Nanobody variants against a rhodanese domain-containing protein

The target is a rhodanese domain-containing protein from Helicobacter: MQYYGKNYKSLAKAVYKEDLKDILENEEWICVDIRMPEDFRRGHLRGARNITTQEELQEVLNQDKKILINCYLGHSASLLGTDLVEAGYLNIYYLDEAVANCL

The starting nanobody, numbered sequentially rather than by an antibody scheme: QVQLVETGGGLVQPGGSLRLSCTASGFPMETFIMNWVRQAPGKGLEWLSGISMFDVHTYYADSVKGRFTISRDNAKNTLYLQMNSLQPDDTAVYFCARQPQRVTDGGFDYWGQGTQVTVSS

Computed backbone of the complex, before any changes:
């Protein structure tokens, strides 16, 4: 079983700051931010959606697009990415950098 | 104010079952990795089980796999641990603990006060 990531390992594919120009506001991608809403409102990746419930996450998963998950530092996103791949979801990616460095 | 409160501990005979509850206030539990940890008399902390954000996946220590089941009712903001086939070695104080989203050192930022489980004839 292959793990990805320079900073945090995951079964989901790692994304870095330099990759974001091809991902953000791209219709083939949905960018999901799992941070607390207060921090999301202070600044987030362009076009990202703040996901705070299981129902919201399922709605995103049902759209059959590439999904980029970000958190504060990459750790929580790497764990959720692995969980989703183990649950059988494809096209799961995570930001393996602090989101603050990408704003 | 973040608070975690465990209930459901007690005295049980070997082979018995108990269900522990942990009710959270001050934060939506659904968006956090939540864990059960125990401390037997005179021993260190032992991680037992975790549930992922959004209930995607559950994890267990080898020592409890097959006997314990973690679950969560997000509408009630409550975490559960169903414990079956309890043995004297399961005697401990049981805690629920929240995994922080901003710290990566592997520690937990909030803990309940714990609930005592005693398995004895």
């Amino acid at each position: 079983m292959q793990y990805y990531g320079k900073n945090y390992k995951s079964l989901a594919k790692a994304v870095y700051k330099e990759d974001l120009k091809d991902i953000l506001e791209n219709e083939e991608w949905i960018c999901v931010d799992i941070r607390m809403p207060e921090d999301f409102r202070r600044g987030h990746l362009r076009g990202a959606r703040n996901i705070t419930t299981q129902e919201e996450l399922q709605e995103v998963l049902n759209q059959d697009k590439k999904i980029l998950i970000n958190c504060y530092l990459g750790h929580s996103a790497s764990l959720l990415g692995t969980d989703l791949v183990e649950a059988g979801y494809l096209n799961i990616y995570y930001l393996d950098e602090a989101v603050a460095n990408c704003l | 104010q973040v608070q975690l409160v465990e209930t459901g501990g007690g005295l049980v005979q070997p082979g018995g079952s108990l269900r522990l509850s942990c009710t959270a206030s001050g934060f939506p539990m659904e968006t956090f990795i939540m864990n059960w940890v125990r401390q037997a008399p005179g021993k260190g902390l032992e991680w037992l089980s975790g549930i992922s954000m959004f209930d995607v996946h559950t994890y267990y220590a080898d020592s409890v796999k097959g006997r314990f089941t973690i679950s969560r009712d997000n509408a009630k903001n409550t975490l559960y641990l169903q414990m079956n086939s309890l043995q004297p070695d399961d005697t401990a104080v049981y805690f629920c603990a929240r995994q922080p989203q901003r710290v990566t050192d592997g520690g937990f930022d909030y803990w309940g006060q714990g609930t005592q489980v005693t398995v004895s004839s």

All structures and outcomes below are computed predictions, and none has been checked by experiment.

1. What follows from V to A at position 56? This CDR2 valine of the binder rests against target residues D83 and L84. Prediction: The modelled interaction gets weaker, and the starting design remains the incumbent, the best so far. The variant cannot be placed reliably on the target. Alanine is probably too short to cover the helix surface that the branched valine reaches.

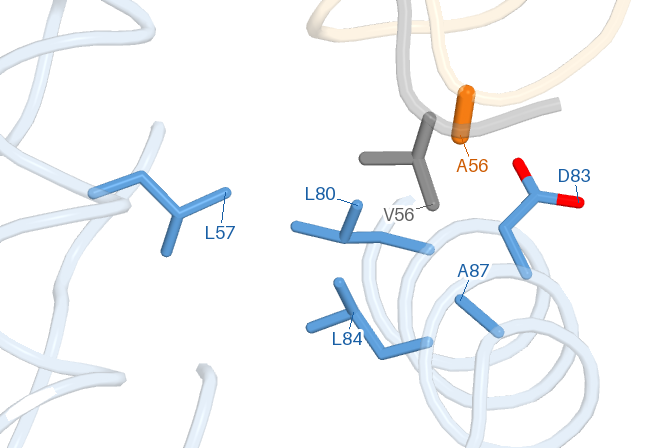
V to A at position 56, with the old side chain in gray, the new one in orange, and target residues including D83 and L84 in blue. Only one of the repeated predictions is pictured each time, with dashes for its possible hydrogen bonds; the description keeps to bonds found in a majority of the models.

2. How does the binder fare with F to T at position 54 and R to H at position 102? F54 in CDR2 nestles among target I34, I51, T52, T53, Q54, L57 and L80. R102 in CDR3 forms a salt bridge with target D39, touches Y72 and lies near the like-charged R42. Prediction: Together the substitutions weaken the modelled interaction, so the incumbent stays. No dependable binding arrangement emerges. Losing either the aromatic ring or the charge pair could be responsible.

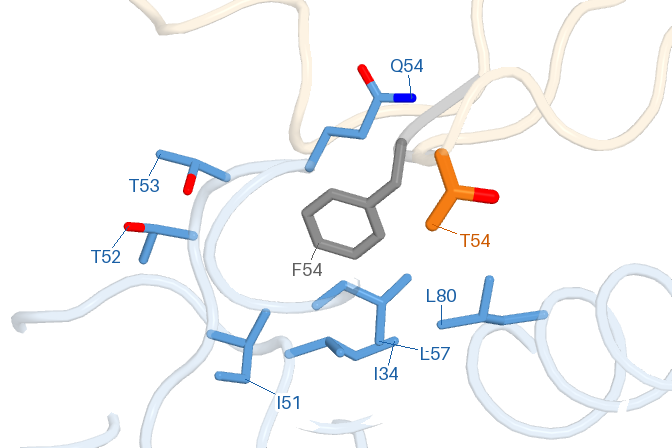
F to T at position 54, overlaid on the earlier design's pose, with target I34, I51, L57 and L80.

3. What does T to E at position 104 do? The threonine, in CDR3, leans on target Y8. Prediction: The modelled interaction gets stronger, and this variant becomes the incumbent. E104 makes a hydrogen bond from its backbone to target H75. That bond does not use the acidic side chain, so the benefit may come from how the loop sits.

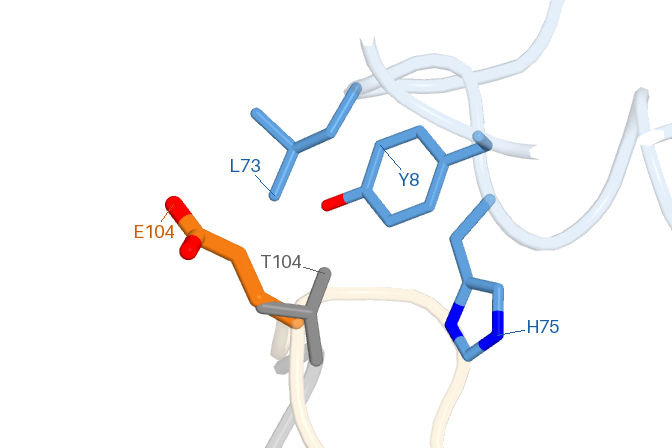
T to E at position 104, beside target Y8, L73 and H75.

4. What is the effect of E to N at position 30? This CDR1 glutamate touches target T53 and hydrogen-bonds to the backbone of target Q54. Prediction: A far weaker modelled interaction results, and E30 is kept. The variant's placement is uncertain. Asparagine is shorter and uncharged, and may fail to reach the backbone group that glutamate engages.

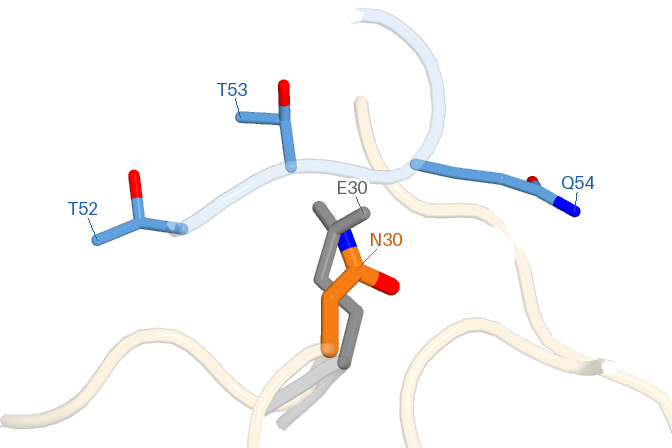
E to N at position 30, near target T52, T53 and Q54.

5. What happens with Q to D at position 101? The CDR3 glutamine lies against target Y72. Prediction: This step makes the modelled interaction weaker and is not carried forward. There is no trustworthy pose to inspect, but a short, charged aspartate plausibly suits the tyrosine ring less well than a longer, neutral amide.

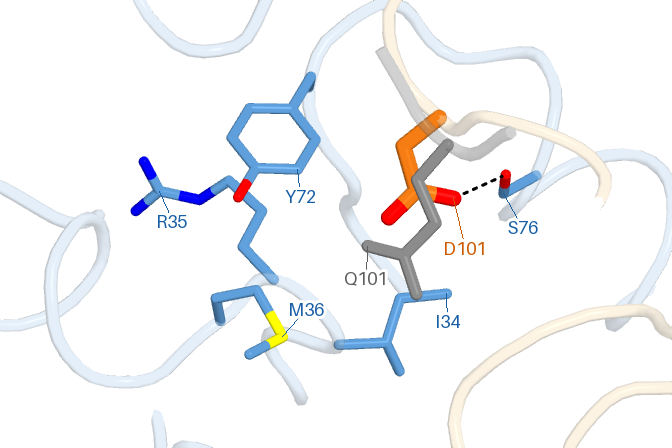
Q to D at position 101, with target R35, M36, Y72 and S76.

6. How does Q compare in the substitution F to Q at position 54? The binder's phenylalanine occupies the largely nonpolar patch around target I34, I51, L57 and L80. Prediction: The modelled interaction becomes much weaker, and the incumbent stands. The variant finds no convincing fit. A flexible, polar glutamine is likely a poor replacement for a flat ring that shields these aliphatic side chains from water.

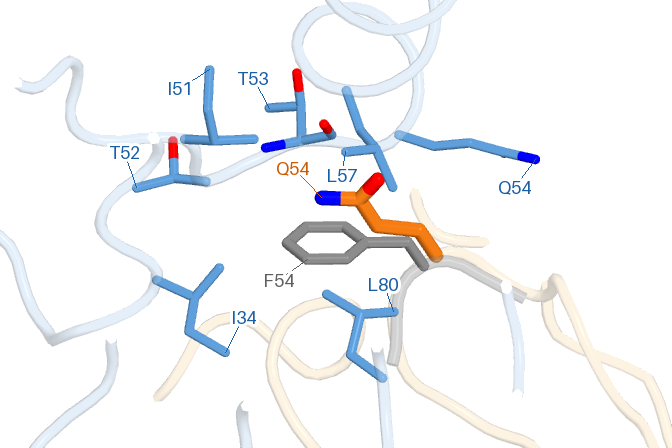
F to Q at position 54, superimposed on the earlier design's pose, among target I34, I51, L57 and L80.

7. What comes of F to V at position 32 together with F to T at position 54? F32 in CDR1 contacts target M36, while F54 covers the patch around target I51 and L57. Prediction: The pair leaves the modelled interaction far weaker, and neither substitution is kept. The binding geometry is unresolved. Both changes replace a ring with a small branched side chain and presumably bury less surface, though the share due to position 32 cannot be separated.

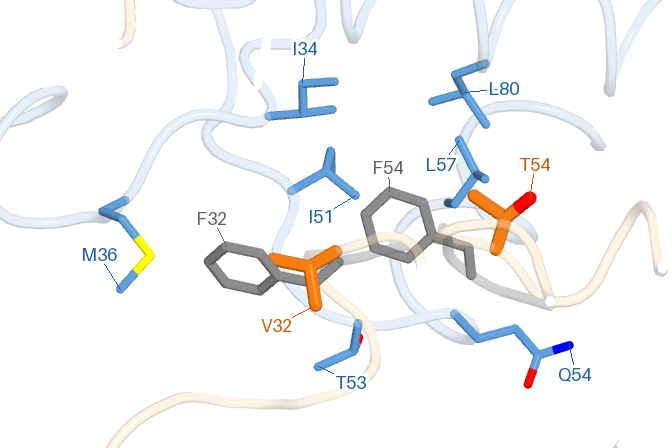
F to T at position 54 and F to V at position 32, laid onto the earlier design's pose, with target I34, M36, I51, L57 and L80.

8. What does T to M at position 31 bring? The CDR1 threonine sits against target T52. Prediction: A stronger modelled interaction makes this the new incumbent. M31 keeps the contact with target T52 and also reaches M36, while binder V56 picks up target L80. The longer, flexible, nonpolar side chain seems well suited to lying alongside another methionine.

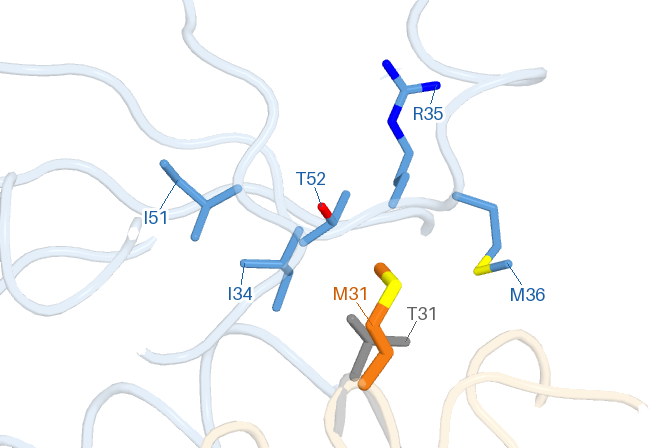
T to M at position 31, with target I34, M36, I51 and T52.

9. What results from M to W at position 31 and H to R at position 57? M31 touches target M36 and T52, and H57 in CDR2 touches target D83 and E86. Prediction: The modelled interaction weakens, leaving the incumbent in place. W31 adds contact with target P37 and a hydrogen bond to the T52 backbone, and R57 adds a salt bridge to target D83. However, binder P28 loses target M36, and binder Y59 loses a hydrogen bond to target E86. The bulkier residues may disturb their neighbours, but neither can be blamed alone.

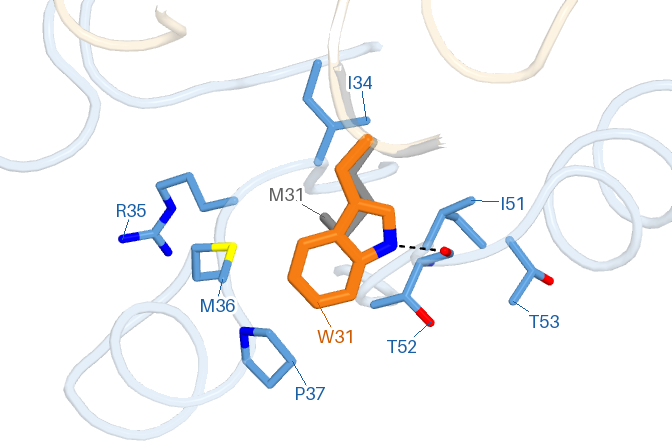
M to W at position 31, next to target M36, P37 and T52.

10. How does the design respond to V to K at position 56? In the incumbent, the valine meets target L80, D83 and L84. Prediction: The modelled interaction gets much weaker, so valine stays. K56 touches target L57 and L84 and hydrogen-bonds to Q58, while binder H57 and Y59 both lose target E86. As with alanine in step 1, the likely cost is the loss of valine's compact fit against the leucines, here with a charge added beside them.

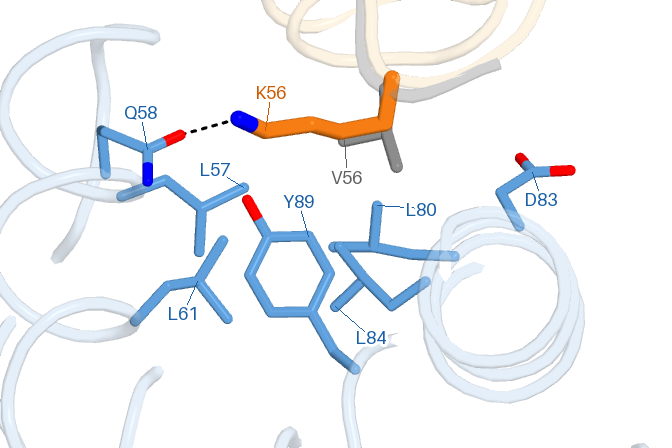
V to K at position 56, among target L57, Q58, L80, D83 and L84.

11. What follows from H to A at position 57? The histidine lies over target D83 and E86. Prediction: The modelled interaction grows far stronger, and the variant takes over as incumbent. A57 touches only target D83. Binder S52 eases away from that aspartate, and binder Y59 gives up its hydrogen bond to target E86. These contacts do not explain the gain, although a small residue might relieve crowding against the helix.

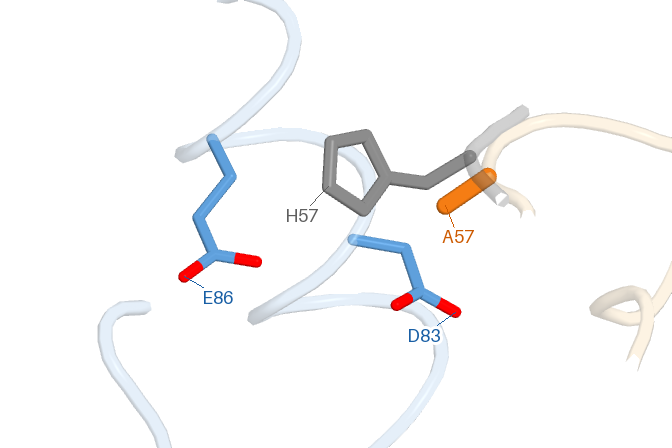
H to A at position 57, beside target D83 and E86.

12. With M31 and A57 in place, what does F to Q at position 54 do? The ring still lies between target I34, L57, L80 and the stretch from I51 to Q54. Prediction: Once again the modelled interaction is far weaker, and the substitution is dropped. No reliable complex is obtained. The gains at other positions apparently cannot make up for the missing ring.

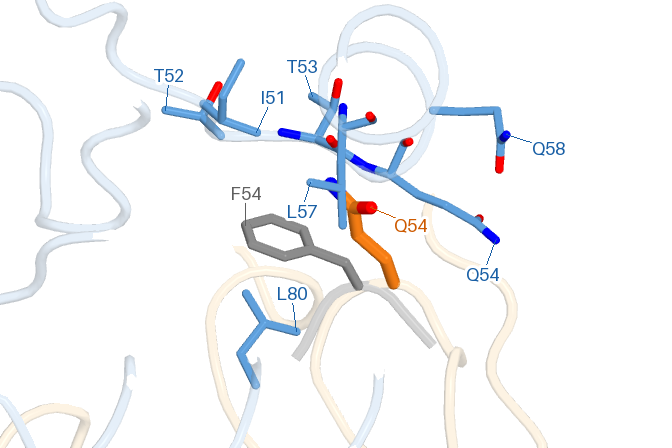
F to Q at position 54, overlaid on the earlier design's pose, with target I51, T53, L57 and L80.

13. What is the effect of F to I at position 54? The phenylalanine's partners include the aliphatic target residues I34, I51, L57 and L80. Prediction: Isoleucine greatly weakens the modelled interaction, and F54 is retained. The variant has no well-defined position on the target. Hydrophobicity alone seems insufficient here, perhaps because a smaller, branched side chain cannot span the patch as a ring does.

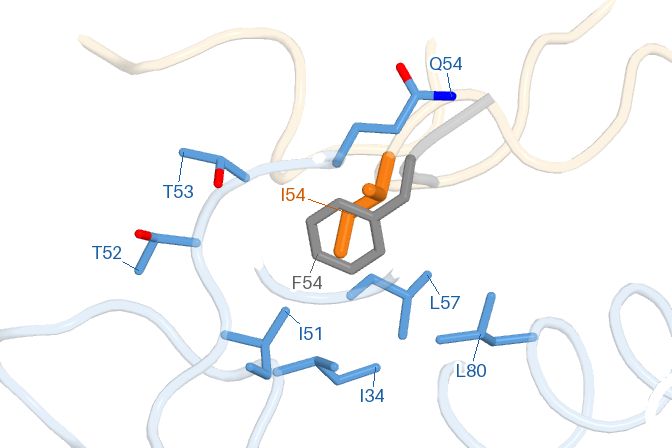
F to I at position 54, among target I34, I51, L57 and L80.

14. What happens with S to F at position 52? This CDR2 serine only grazes target D83. Prediction: The modelled interaction turns much weaker, and the incumbent holds. Binder F52 reaches target L79 and L80, but V56 loses target L84 and Y59 no longer lies against target D83. The large ring probably acts as a wedge, gaining contacts at the expense of the rest of CDR2.

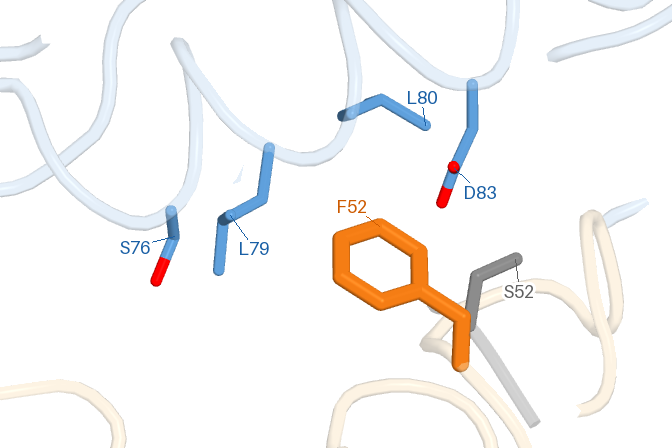
S to F at position 52, with target S76, L79, L80 and D83.

15. How does the binder fare with F to W at position 54? The phenylalanine spans target I34, L57, L80 and I51 through Q54. Prediction: The modelled interaction is about unchanged, so the incumbent keeps F54. W54 covers the same residues, hydrogen-bonds to the backbone of target T52, and bonds through its own backbone to target Q54. The added bonds bring no clear advantage, which suggests that a broad aromatic surface is what matters most.

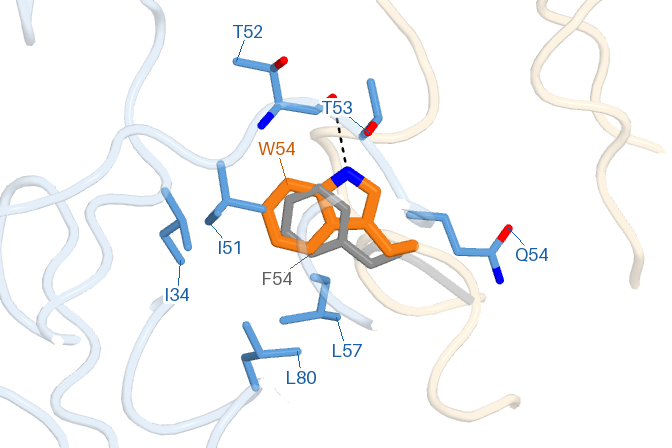
F to W at position 54, with target I34, T52, Q54, L57 and L80.

16. What comes of M to L at position 53? The CDR2 methionine contacts target I34. Prediction: The strength of the modelled interaction stays about level, and M53 remains. L53 lies against target S76 and L80 instead. Two nonpolar residues of similar size appear to trade one small contact area for another of similar value.

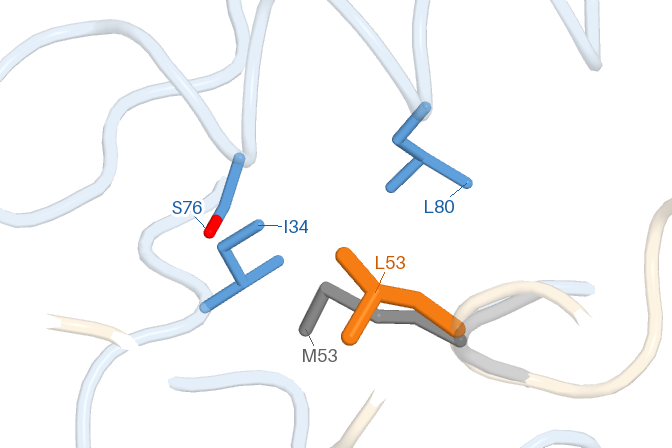
M to L at position 53, near target I34, S76 and L80.

17. What results from Q to L at position 99 and P to S at position 100? Both are in CDR3, where Q99 just brushes target L79 and P100 has no consistent contact with the target. Prediction: The modelled interaction strengthens, and both substitutions enter the incumbent. The new residues touch the target no more than the old ones did. Elsewhere, binder I33 meets target L79, R102 hydrogen-bonds to target Y72, and the E104 backbone bonds to target Y8, while V56 loses target L80. The effect is probably indirect, through loop shape, and cannot be assigned to either substitution alone.

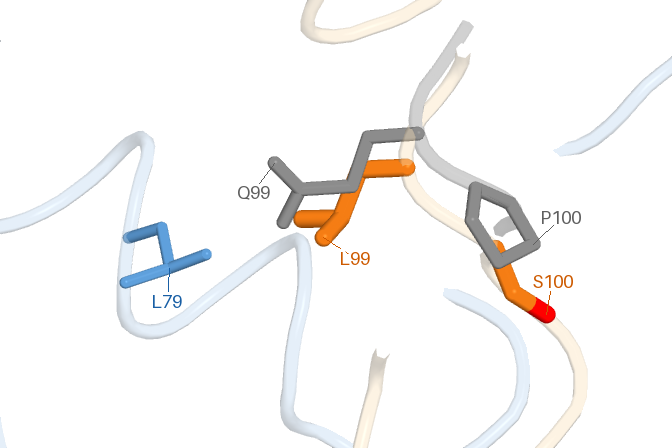
Q to L at position 99 and P to S at position 100, with target L79.

18. How does the design respond to F to P at position 54 and A to T at position 57? F54 covers the patch around target I51 and L57, and A57 rests on target D83. Prediction: The modelled interaction is far weaker, and neither substitution is adopted. The variant cannot be positioned with confidence. Proline removes the aromatic ring and constrains the backbone, a likely cause given the earlier steps at position 54, though threonine may contribute.

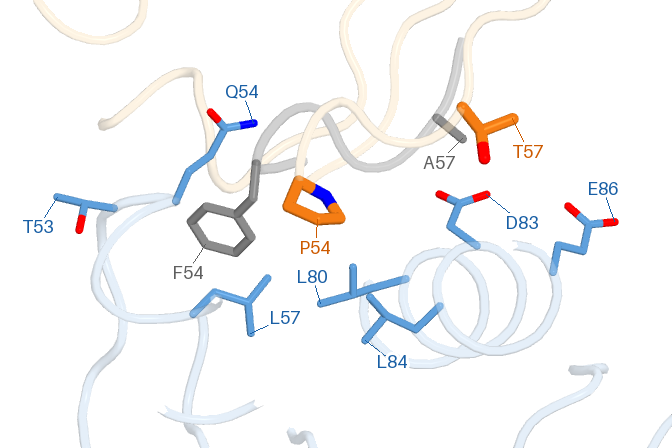
F to P at position 54 and A to T at position 57, with target L57, L80, D83 and E86.

19. What does E to M at position 30 do? The glutamate still touches target T53 and hydrogen-bonds to the backbone of target Q54. Prediction: The modelled interaction gets weaker, so E30 stays. M30 makes no lasting contact, and the E104 backbone loses its bond to target Y8. Binder F54 gains a backbone hydrogen bond to target Q54, and Y59 meets target Y3 and Y4. Taken with step 4, this suggests that the site needs both glutamate's reach and its carboxylate.

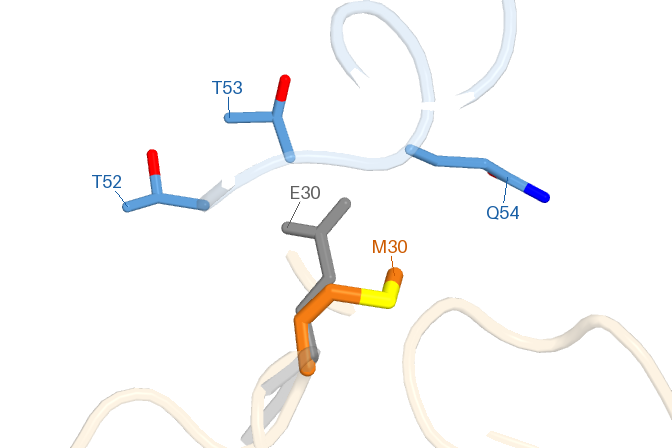
E to M at position 30, beside target T52, T53 and Q54.

The best design overall is the incumbent from step 17, whose modelled interaction is far stronger than that of the start and whose interface is predicted with confidence. It carries T to M at position 31, H to A at position 57, Q to L at position 99, P to S at position 100 and T to E at position 104.

Its sequence: QVQLVETGGGLVQPGGSLRLSCTASGFPMEMFIMNWVRQAPGKGLEWLSGISMFDVATYYADSVKGRFTISRDNAKNTLYLQMNSLQPDDTAVYFCARLSQRVEDGGFDYWGQGTQVTVSS

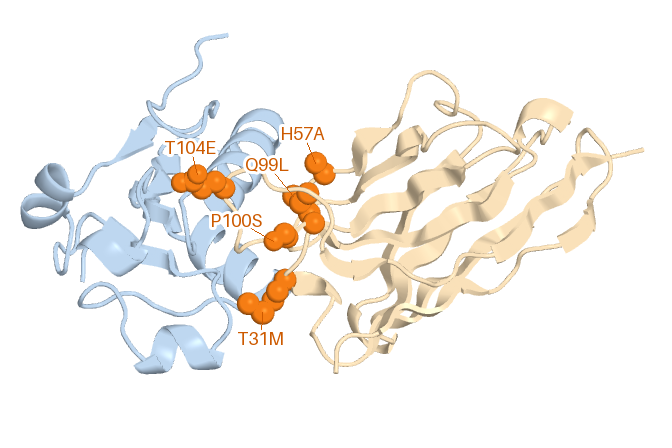
The whole final complex, with the target in pale blue, the binder in pale orange, and the side chains that differ from the start as orange spheres.

Above all, the predictions favor a large aromatic residue, F or W, at binder position 54, covering target I34, I51, L57 and L80. Around it in CDR2 they favor small residues at 52 and 57, valine at 56, and either methionine or leucine at 53, with Y59 hydrogen-bonding to target D83. In CDR1 they favor glutamate at 30 for the backbone of target Q54, and methionine at 31 for target M36 and T52. In CDR3 they favor L99 and S100 as a pair, glutamine at 101 against target Y72, and glutamate at 104, with R102 retained opposite target D39.

The predictions argue against a nonaromatic residue at 54, a bulky ring at 52, alanine or lysine at 56, asparagine or methionine at 30, and aspartate at 101. They also caution against judging a larger side chain by its new contacts alone, since its neighbours may lose theirs.